Side-chain swaps in a minibinder against GrlR

The target was GrlR, a T3SS negative regulator from Bradyrhizobium.

Target sequence: MKNGLYSIHIHMLDGVKGRDSGVLVLRDGVLLGGGPYFWSHGSYSVGNGTWKGELATNQHSPFADPLVRPLFAGAEATSGFSGTFSGDDAEVFGTVLVAGHRSLGFRATLKWLAEI

Starting binder sequence: PKELLERLLRMAEEGEFDEGVFDELAELSNEEFIEVMKELLKEAKKRGLEELFWSVAGMVKIYFKIKVNDENEEKREKAKEKLELIEKFIKENQ

Structure prediction before any mutation:
């Protein structure tokens, strides 16, 4: 899995409609990224065509629509993930654990965009 | 098999992740695996949860993509069979 800037598209298994998206920088086992409302930092390791890691996610901006309920109630969320990669593409599944919340499943797809 | 179907259905309905369910799917025979996936799709359609079902099916596919790189040769061989089956299932039924 090569270092670089990646797009990410996330699908949560909690029945909330819509997809979250953002960008990630992956470099030498370090993960940094975010989207319009959240940012994440963490680490990953690479196997033979596989990768796994963990990350912490925090809200950096309030939602523009006051009717939108925050999924994590403003608390830090921690995630573990496992997946595969081939060429410029990667896929993961994992869980998000939020204080006072059960673990939630997610799936995501990544696409390499640029060298860093 | 019946317990496994119930756990998969809870994941589809509630979004609660239970990674152990994938290990149990891997231990089924190929015939049992396909039967479970067919029954889950049938129940998901009945409950209006088809979109969530396909998310779960995608996770099953990723799980077996990982397992084809397992250290254990027997686990790799079983995973290759299941990966082929889930890919065909998704292609034919989605």
């Amino acid at each position: 899995m090569k270092n670089g800037l990646y797009s990410i598209h996330i699908h949560m298994l909690d029945g909330v409609k819509g997809r979250d998206s953002g960008v990630l920088v992956l470099r030498d086992g370090v993960l940094l990224g975010g989207g319009p409302y959240f940012w994440s930092h963490g680490s990953y390791s690479v196997g033979n065509g596989t990768w796994k890691g963990e990350l912490a996610t925090n809200q950096h901006s309030p939602f523009a629509d006051p009717l939108v309920r925050p999924l994590f109630a403003g608390a830090e969320a921690t995630s573990g993930f496992s997946g595969t990669f081939s060429g410029d593409d990667a896929e993961v599944f994992g869980t998000v654990l939020v204080a006072g919340h059960r673990s939630l499943g997610f799936r995501a797809t990544l696409k390499w965009l640029a060298e860093i | 098999p019946k317990e496994l179907l119930e756990r998969l259905l809870r994941m589809a309905e509630e979004g609660e992740f239970d990674e152990g369910v994938f290990d149990e799917l891997a231990e089924l025979s190929n015939e049992e695996f396909i039967e479970v996936m067919k029954e889950l799709l049938k129940e998901a359609k009945k409950r209006g949860l088809e979109e969530l079902f396909w998310s779960v099916a995608g996770m099953v596919k990723i799980y077996f993509k990982i397992k084809v790189n397992d250290e254990n040769e027997e686990k790799r061989e079983k995973a290759k069979e299941k990966l082929e089956l889930i890919e065909k299932f998704i292609k034919e039924n989605q």

Every structure and binding outcome here was predicted by computation, and none was measured.

1. The first mutant carried Y63F, in the binder's fourth helix, where Tyr63 rested against the target's Phe93. It ranked about level with the starting sequence, which remained the working design. Phenylalanine kept the same contact, suggesting that the hydroxyl contributed little.

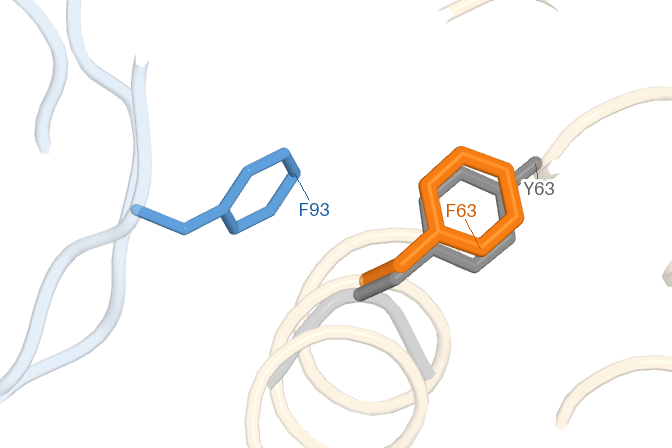
Y63F is shown beside target Phe93, with the old side chain in gray, the new one in orange and the target in blue. Throughout, dashed lines are the polar contacts of just the one model drawn; the text follows the consensus of the predictions, so the two can differ.

2. E16M replaced a loop glutamate that only grazed the target's Arg102 and Ser103. Predicted affinity hardly moved, and the swap was not kept. Methionine just reached Ser103, while binder Phe17 lost contact with target Phe93 and binder Leu52 with target Gly15, apparently at little net cost.

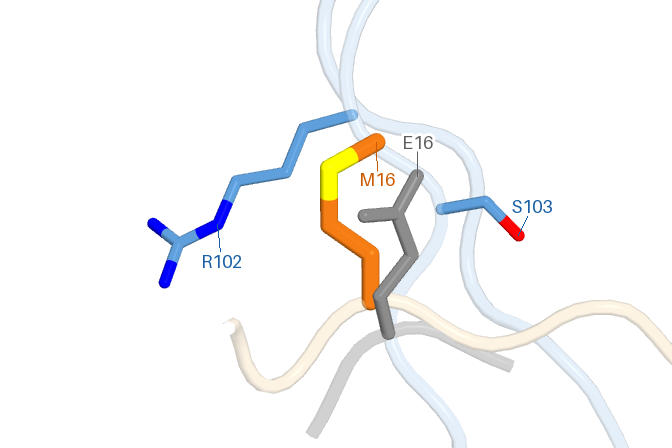
E16M is shown with target Arg102 and Ser103.

3. F22R changed a phenylalanine in the second helix that lay against target Phe93. The mutant was predicted to bind far more weakly than the working design. It could not be placed reliably on the target, so its contacts were unknown. A charged side chain was probably a poor substitute in a nonpolar contact between aromatic rings.

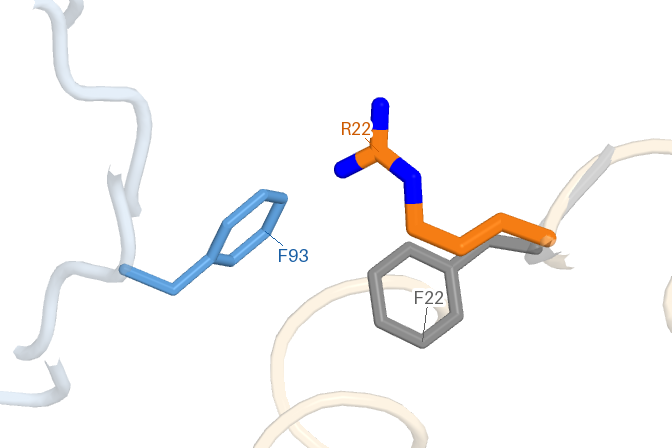
F22R is shown with target Phe93.

4. I66Y altered a fourth-helix isoleucine that touched Thr50, Ser82 and Gly83 on the target's strands. This mutant underperformed in silico and was set aside. No dependable bound arrangement emerged. The larger ring may have been hard to accommodate in this version of the binder.

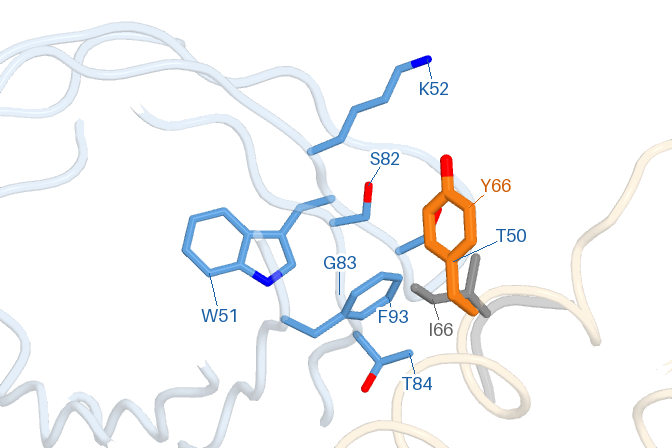
I66Y is shown among target residues including Thr50, Ser82 and Gly83.

5. L52P came early in the fourth helix, where Leu52 leaned on the target's loop residue Gly15. The modelled interface improved, and the mutant became the working design. Pro52 only brushed target Leu13, and binder Phe22 lost its contact with target Phe93, so the contacts did not explain the gain. Proline restricts the backbone and is often tolerated near the start of a helix, which may have mattered here.

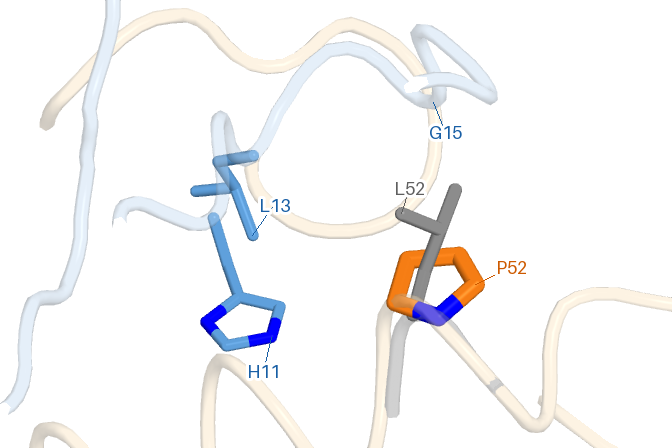
L52P is shown with target His11, Leu13 and Gly15.

6. S55N replaced a serine one turn along, which by then made only glancing contact with target Leu13 and Arg107. Predicted affinity rose, and the swap joined L52P in the working design. Asn55 settled against Leu13 and formed hydrogen bonds to Arg107 and the backbone of target Met12. Binder Glu16 also gained a salt bridge to target Arg102. The longer amide, able both to donate and to accept hydrogen bonds, probably linked partners that serine could not span.

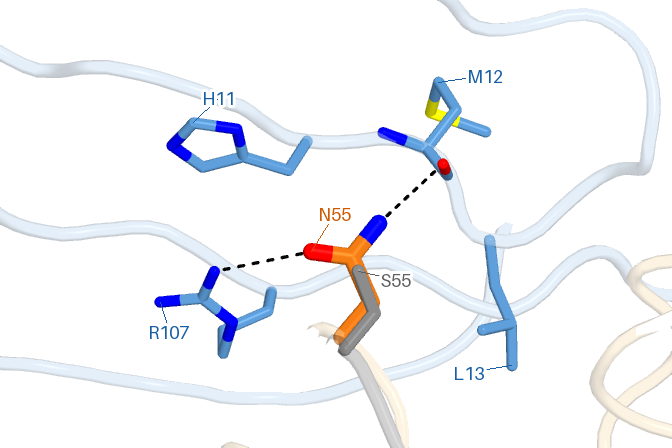
S55N is shown with target His11, Met12, Leu13 and Arg107.

7. I62K put lysine in place of a fourth-helix isoleucine nestled against the target's Glu91, Val92, Phe93 and Arg107. The mutant ranked far worse than the working design. Its position on the target was uncertain. Although Glu91 offered an opposite charge nearby, the site seemed to need nonpolar packing, and burying lysine's charge would be costly.

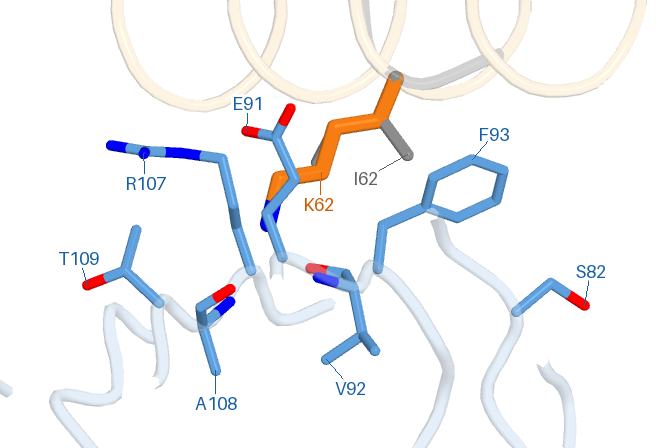
I62K is overlaid on the working design's pose, near target Glu91, Val92, Phe93 and Arg107.

8. A12S changed a first-helix alanine that scarcely reached target Leu13. Binding was predicted to be weaker. Ser12 held no consistent contact with the target. Binder Met59 gained contact with target Arg107, but the salt bridge from binder Glu51 to target Arg19 disappeared, so the cost may have been indirect.

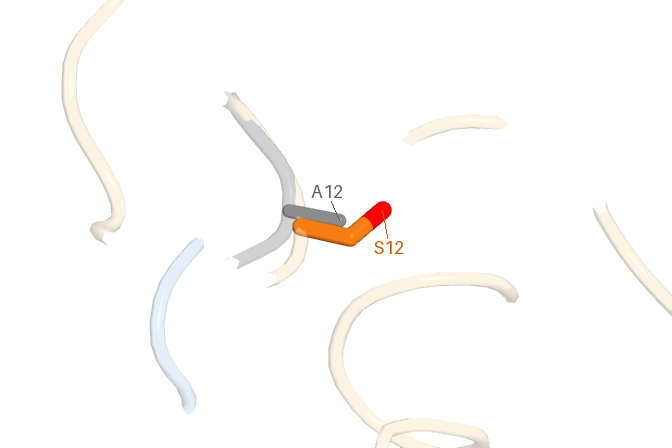
A12S is shown with no target residue close enough to draw.

9. G15S added a side chain to the binder's loop residue Gly15, whose backbone was hydrogen-bonded to that of target Gly105. Predicted affinity fell sharply. Ser15 instead touched target Asp14 and bonded to its backbone. Binder Lys61 gained a salt bridge to target Glu91, while binder Glu51 lost its bridge to target Arg19. Glycine's small size and flexibility probably let the loop fit closely against the target's strand.

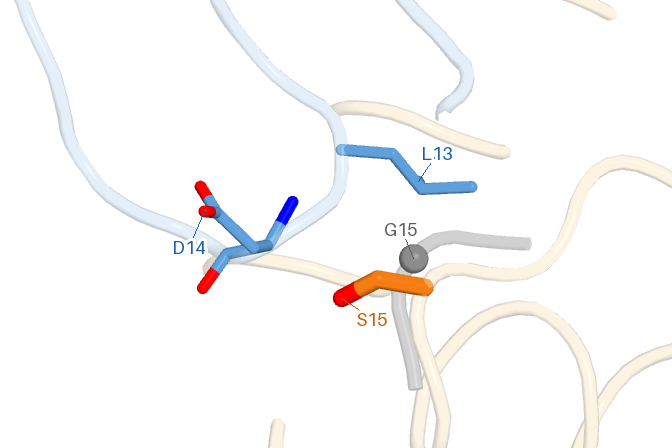
G15S is shown with target Leu13 and Asp14.

10. A12T returned to the alanine at the fringe of target Leu13. This mutant performed about as well in silico as the working design, which kept its alanine. Thr12 also just skimmed Leu13, and binder Met59 gained contact with target Arg107. Unlike serine, threonine left the bridge from binder Glu51 to target Arg19 intact, perhaps a sign that it disturbed the binder less.

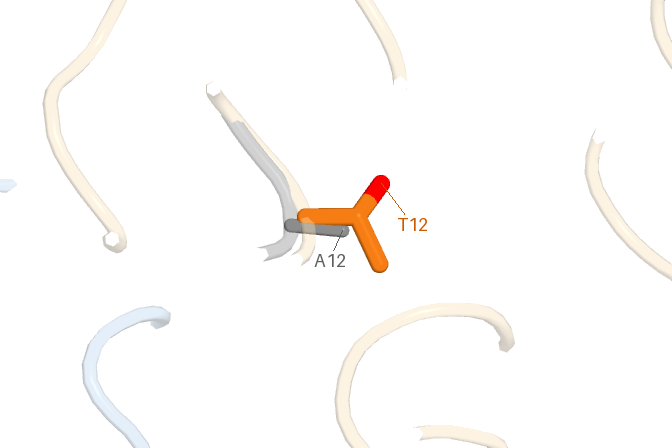
A12T is shown with no target residue in drawing range.

11. I66Y was tried again, now alongside L52P+S55N, where Ile66 touched target Ser82 and Gly83. The ranking was essentially unchanged, and isoleucine stayed. Tyr66 kept those contacts and reached target Thr50, while binder Met59 met target Arg107. The effect of tyrosine thus appeared to depend on the rest of the binder, though it helped in neither setting.

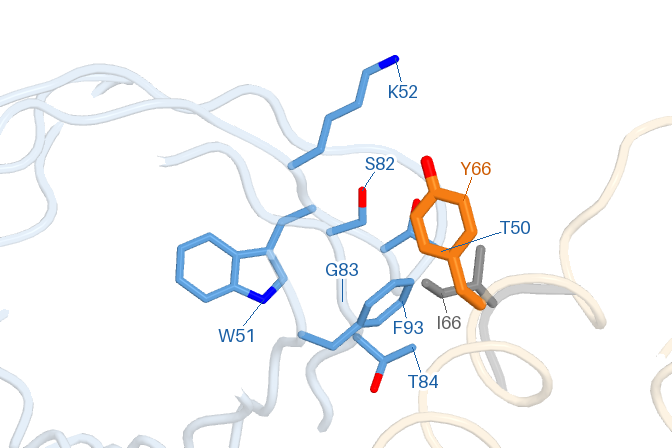
I66Y is shown with nearby target residues, including Thr50, Ser82 and Gly83.

12. A12R placed a long, charged side chain where alanine lightly touched target Leu13. The modelled interface deteriorated greatly. Arg12 itself still only grazed Leu13. Binder Asn55 gained a hydrogen bond to the backbone of target His11, and binder Met59 contacted target Arg107. As with serine, binder Glu51 lost its bridge to target Arg19, hinting at an indirect effect, but the contacts did not explain the size of the drop.

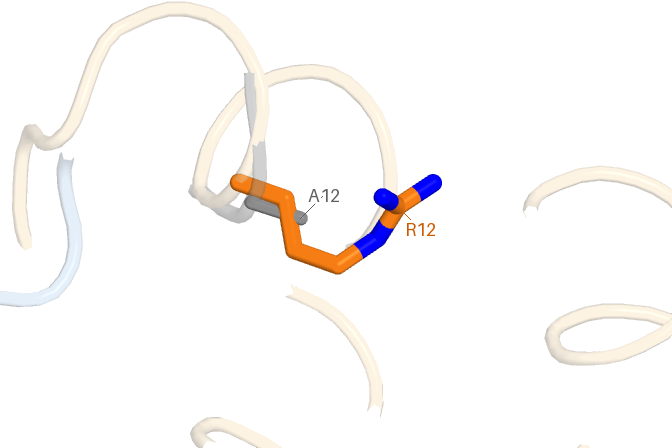
A12R is shown with no target residue near enough to include.

13. G15N replaced the binder glycine that paired, backbone to backbone, with target Gly105. The mutant was predicted to bind more weakly. Asn15 made a hydrogen bond to the Gly105 backbone and lay against target Leu13 and Asp14. Binder Pro52 also reached Asp14 and binder Asn55 bonded to the Leu13 backbone, while binder Ile62 lost target Arg107. A side chain here again seemed to disturb the loop's fit, although retaining a link to Gly105 may have made asparagine less costly than serine.

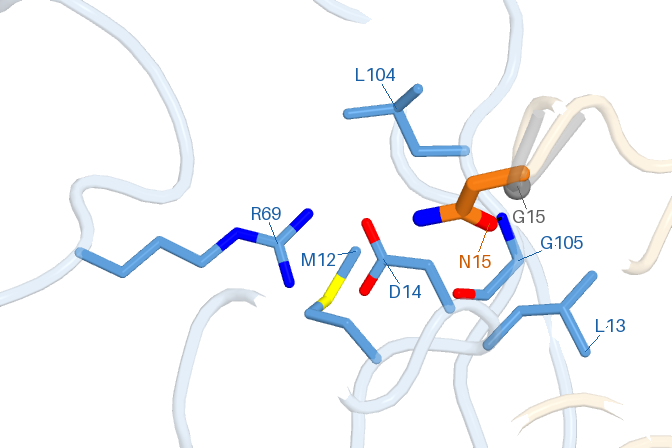
G15N is shown among target residues including Leu13, Asp14 and Gly105.

14. I62R introduced arginine where isoleucine sat against target Glu91, Val92, Phe93 and Arg107. It underperformed by a wide margin in silico. No trustworthy placement was found. As with lysine, a long, positive side chain probably suited neither the nonpolar contact nor the neighboring Arg107.

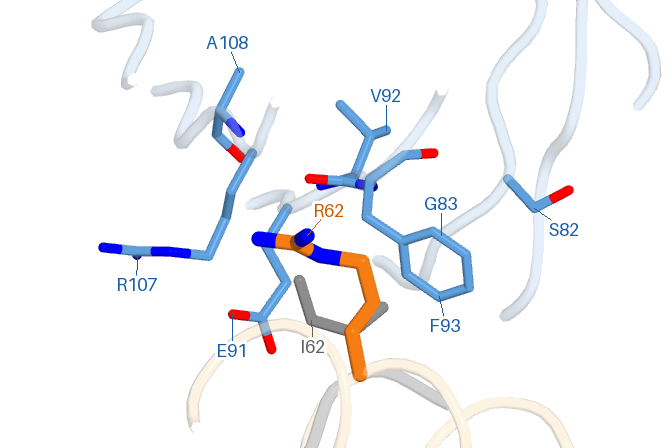
I62R is overlaid on the working design's pose, near target Glu91, Val92, Phe93 and Arg107.

15. I62Q put an uncharged amide in place of the same isoleucine, beside target Phe93 and its neighbors. Predicted affinity dropped steeply. The bound arrangement was again unresolved. Charge alone therefore seemed insufficient to explain the losses at this position, since a neutral polar group was also poorly tolerated.

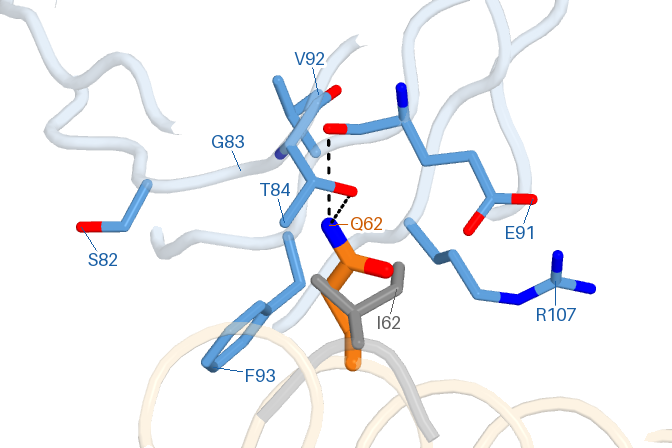
I62Q is shown among target residues including Glu91, Val92, Phe93 and Arg107.

16. N55Q lengthened the asparagine that touched target Leu13 and bonded to the target's Met12 backbone and Arg107. The modelled interface was about as good as before, and asparagine was retained. Gln55 kept the Arg107 bond but traded the other contacts for one with target His11, while binder Lys61 gained a salt bridge to target Glu91. Either amide apparently served, perhaps because both reached Arg107.

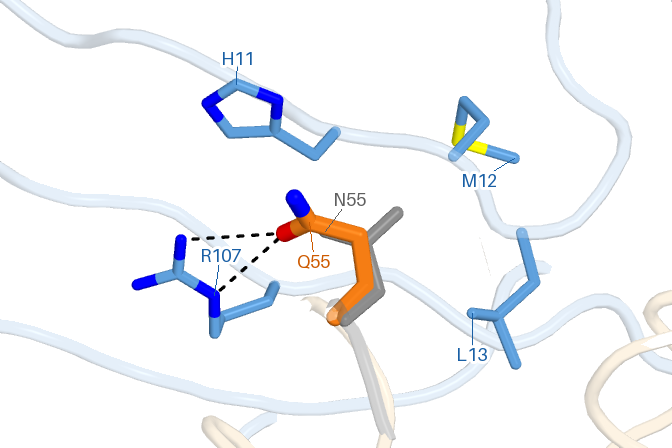
N55Q is shown with target His11, Met12, Leu13 and Arg107.

17. I62Y brought an aromatic ring to the isoleucine's site against target Glu91, Val92, Phe93 and Arg107. The mutant ranked far below the working design. It could not be positioned with any certainty. Tyrosine was plausibly too bulky for the space, and its hydroxyl may have added a penalty on burial.

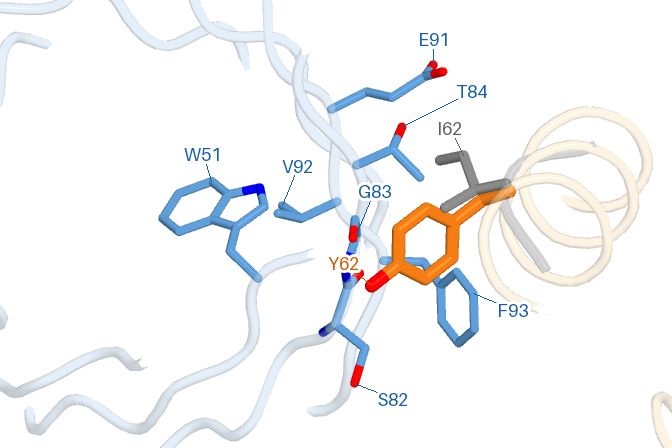
I62Y is overlaid on the working design's pose, near target Glu91, Val92 and Phe93.

18. I62L exchanged that isoleucine, with the same target contacts, for its isomer. Predicted affinity fell, so Ile62 stayed. Leu62 still touched target Glu91, Val92 and Phe93, but met Gly83 and Thr84 in place of Arg107. Nonpolar character probably made leucine the least damaging replacement, while its different branching appeared to fit less well.

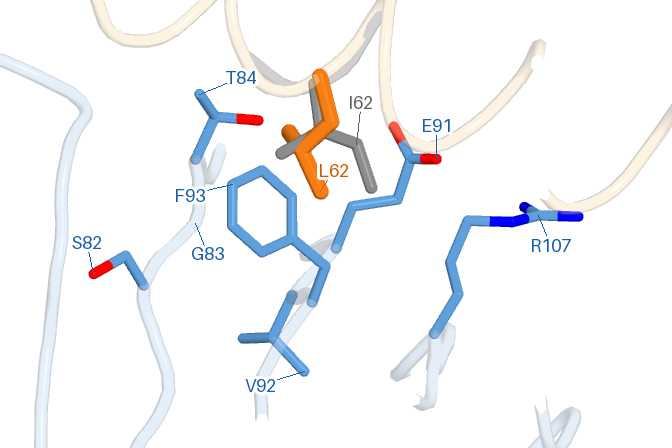
I62L is shown among target residues including Gly83, Thr84, Glu91, Val92 and Phe93.

19. F17L changed a loop phenylalanine that rested on target Phe93, Thr95 and Gly105 and shared a backbone hydrogen bond with target Ser103. The mutant was predicted to bind far more tightly and became the working design. Leu17 kept that bond and the Phe93 and Thr95 contacts, touching target Gly94 in place of Gly105. Binder Glu51, Pro52 and Met59 gained contacts with target Gly15, Asp14 and Arg107, respectively. The smaller side chain may have let the binder seat more snugly. Glu51 also lost its bridge to target Arg19, so that bridge was evidently dispensable here.

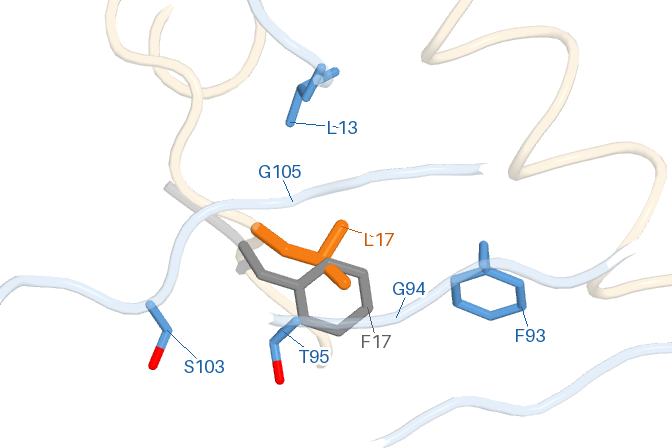
F17L is shown with target Leu13, Phe93, Gly94, Thr95, Ser103 and Gly105.

The best design overall carried F17L+L52P+S55N. It ranked far better than the start, and its interface was predicted with confidence.

Final binder sequence: PKELLERLLRMAEEGELDEGVFDELAELSNEEFIEVMKELLKEAKKRGLEEPFWNVAGMVKIYFKIKVNDENEEKREKAKEKLELIEKFIKENQ

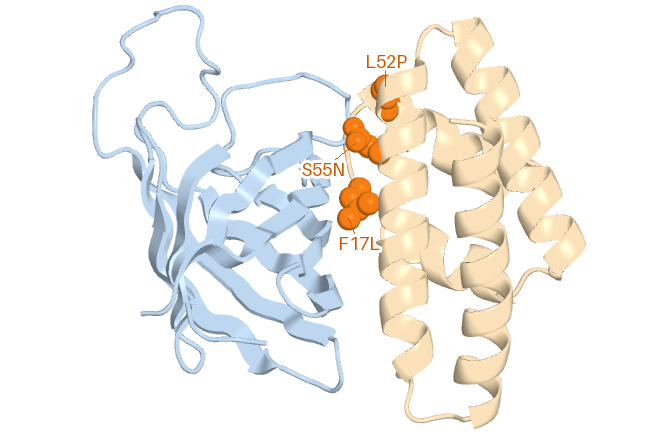
The final complex is shown with the target in pale blue, the binder in pale orange and the F17L+L52P+S55N side chains as orange spheres.

The predictions favored a binder that covered the strands around GrlR's Phe93 with largely nonpolar side chains, supplied in the final design by Leu17, Phe22, Met59, Ile62 and Tyr63. Shape appeared to matter within this patch: leucine outperformed phenylalanine at binder position 17, isoleucine outranked every replacement tried at 62, and either tyrosine or phenylalanine served at 63.

Around that patch, the models favored glycine at binder position 15, paired with the backbone of target Gly105, along with proline at 52 and an amide at 55 within reach of target Arg107. Salt bridges joined binder Glu16 to target Arg102 and binder Lys65 to target Glu91, though their worth was not isolated. The predictions argued against charged, polar or bulky residues at binder position 62, arginine at 22, serine or arginine at 12, and serine or asparagine in place of the loop glycine at 15.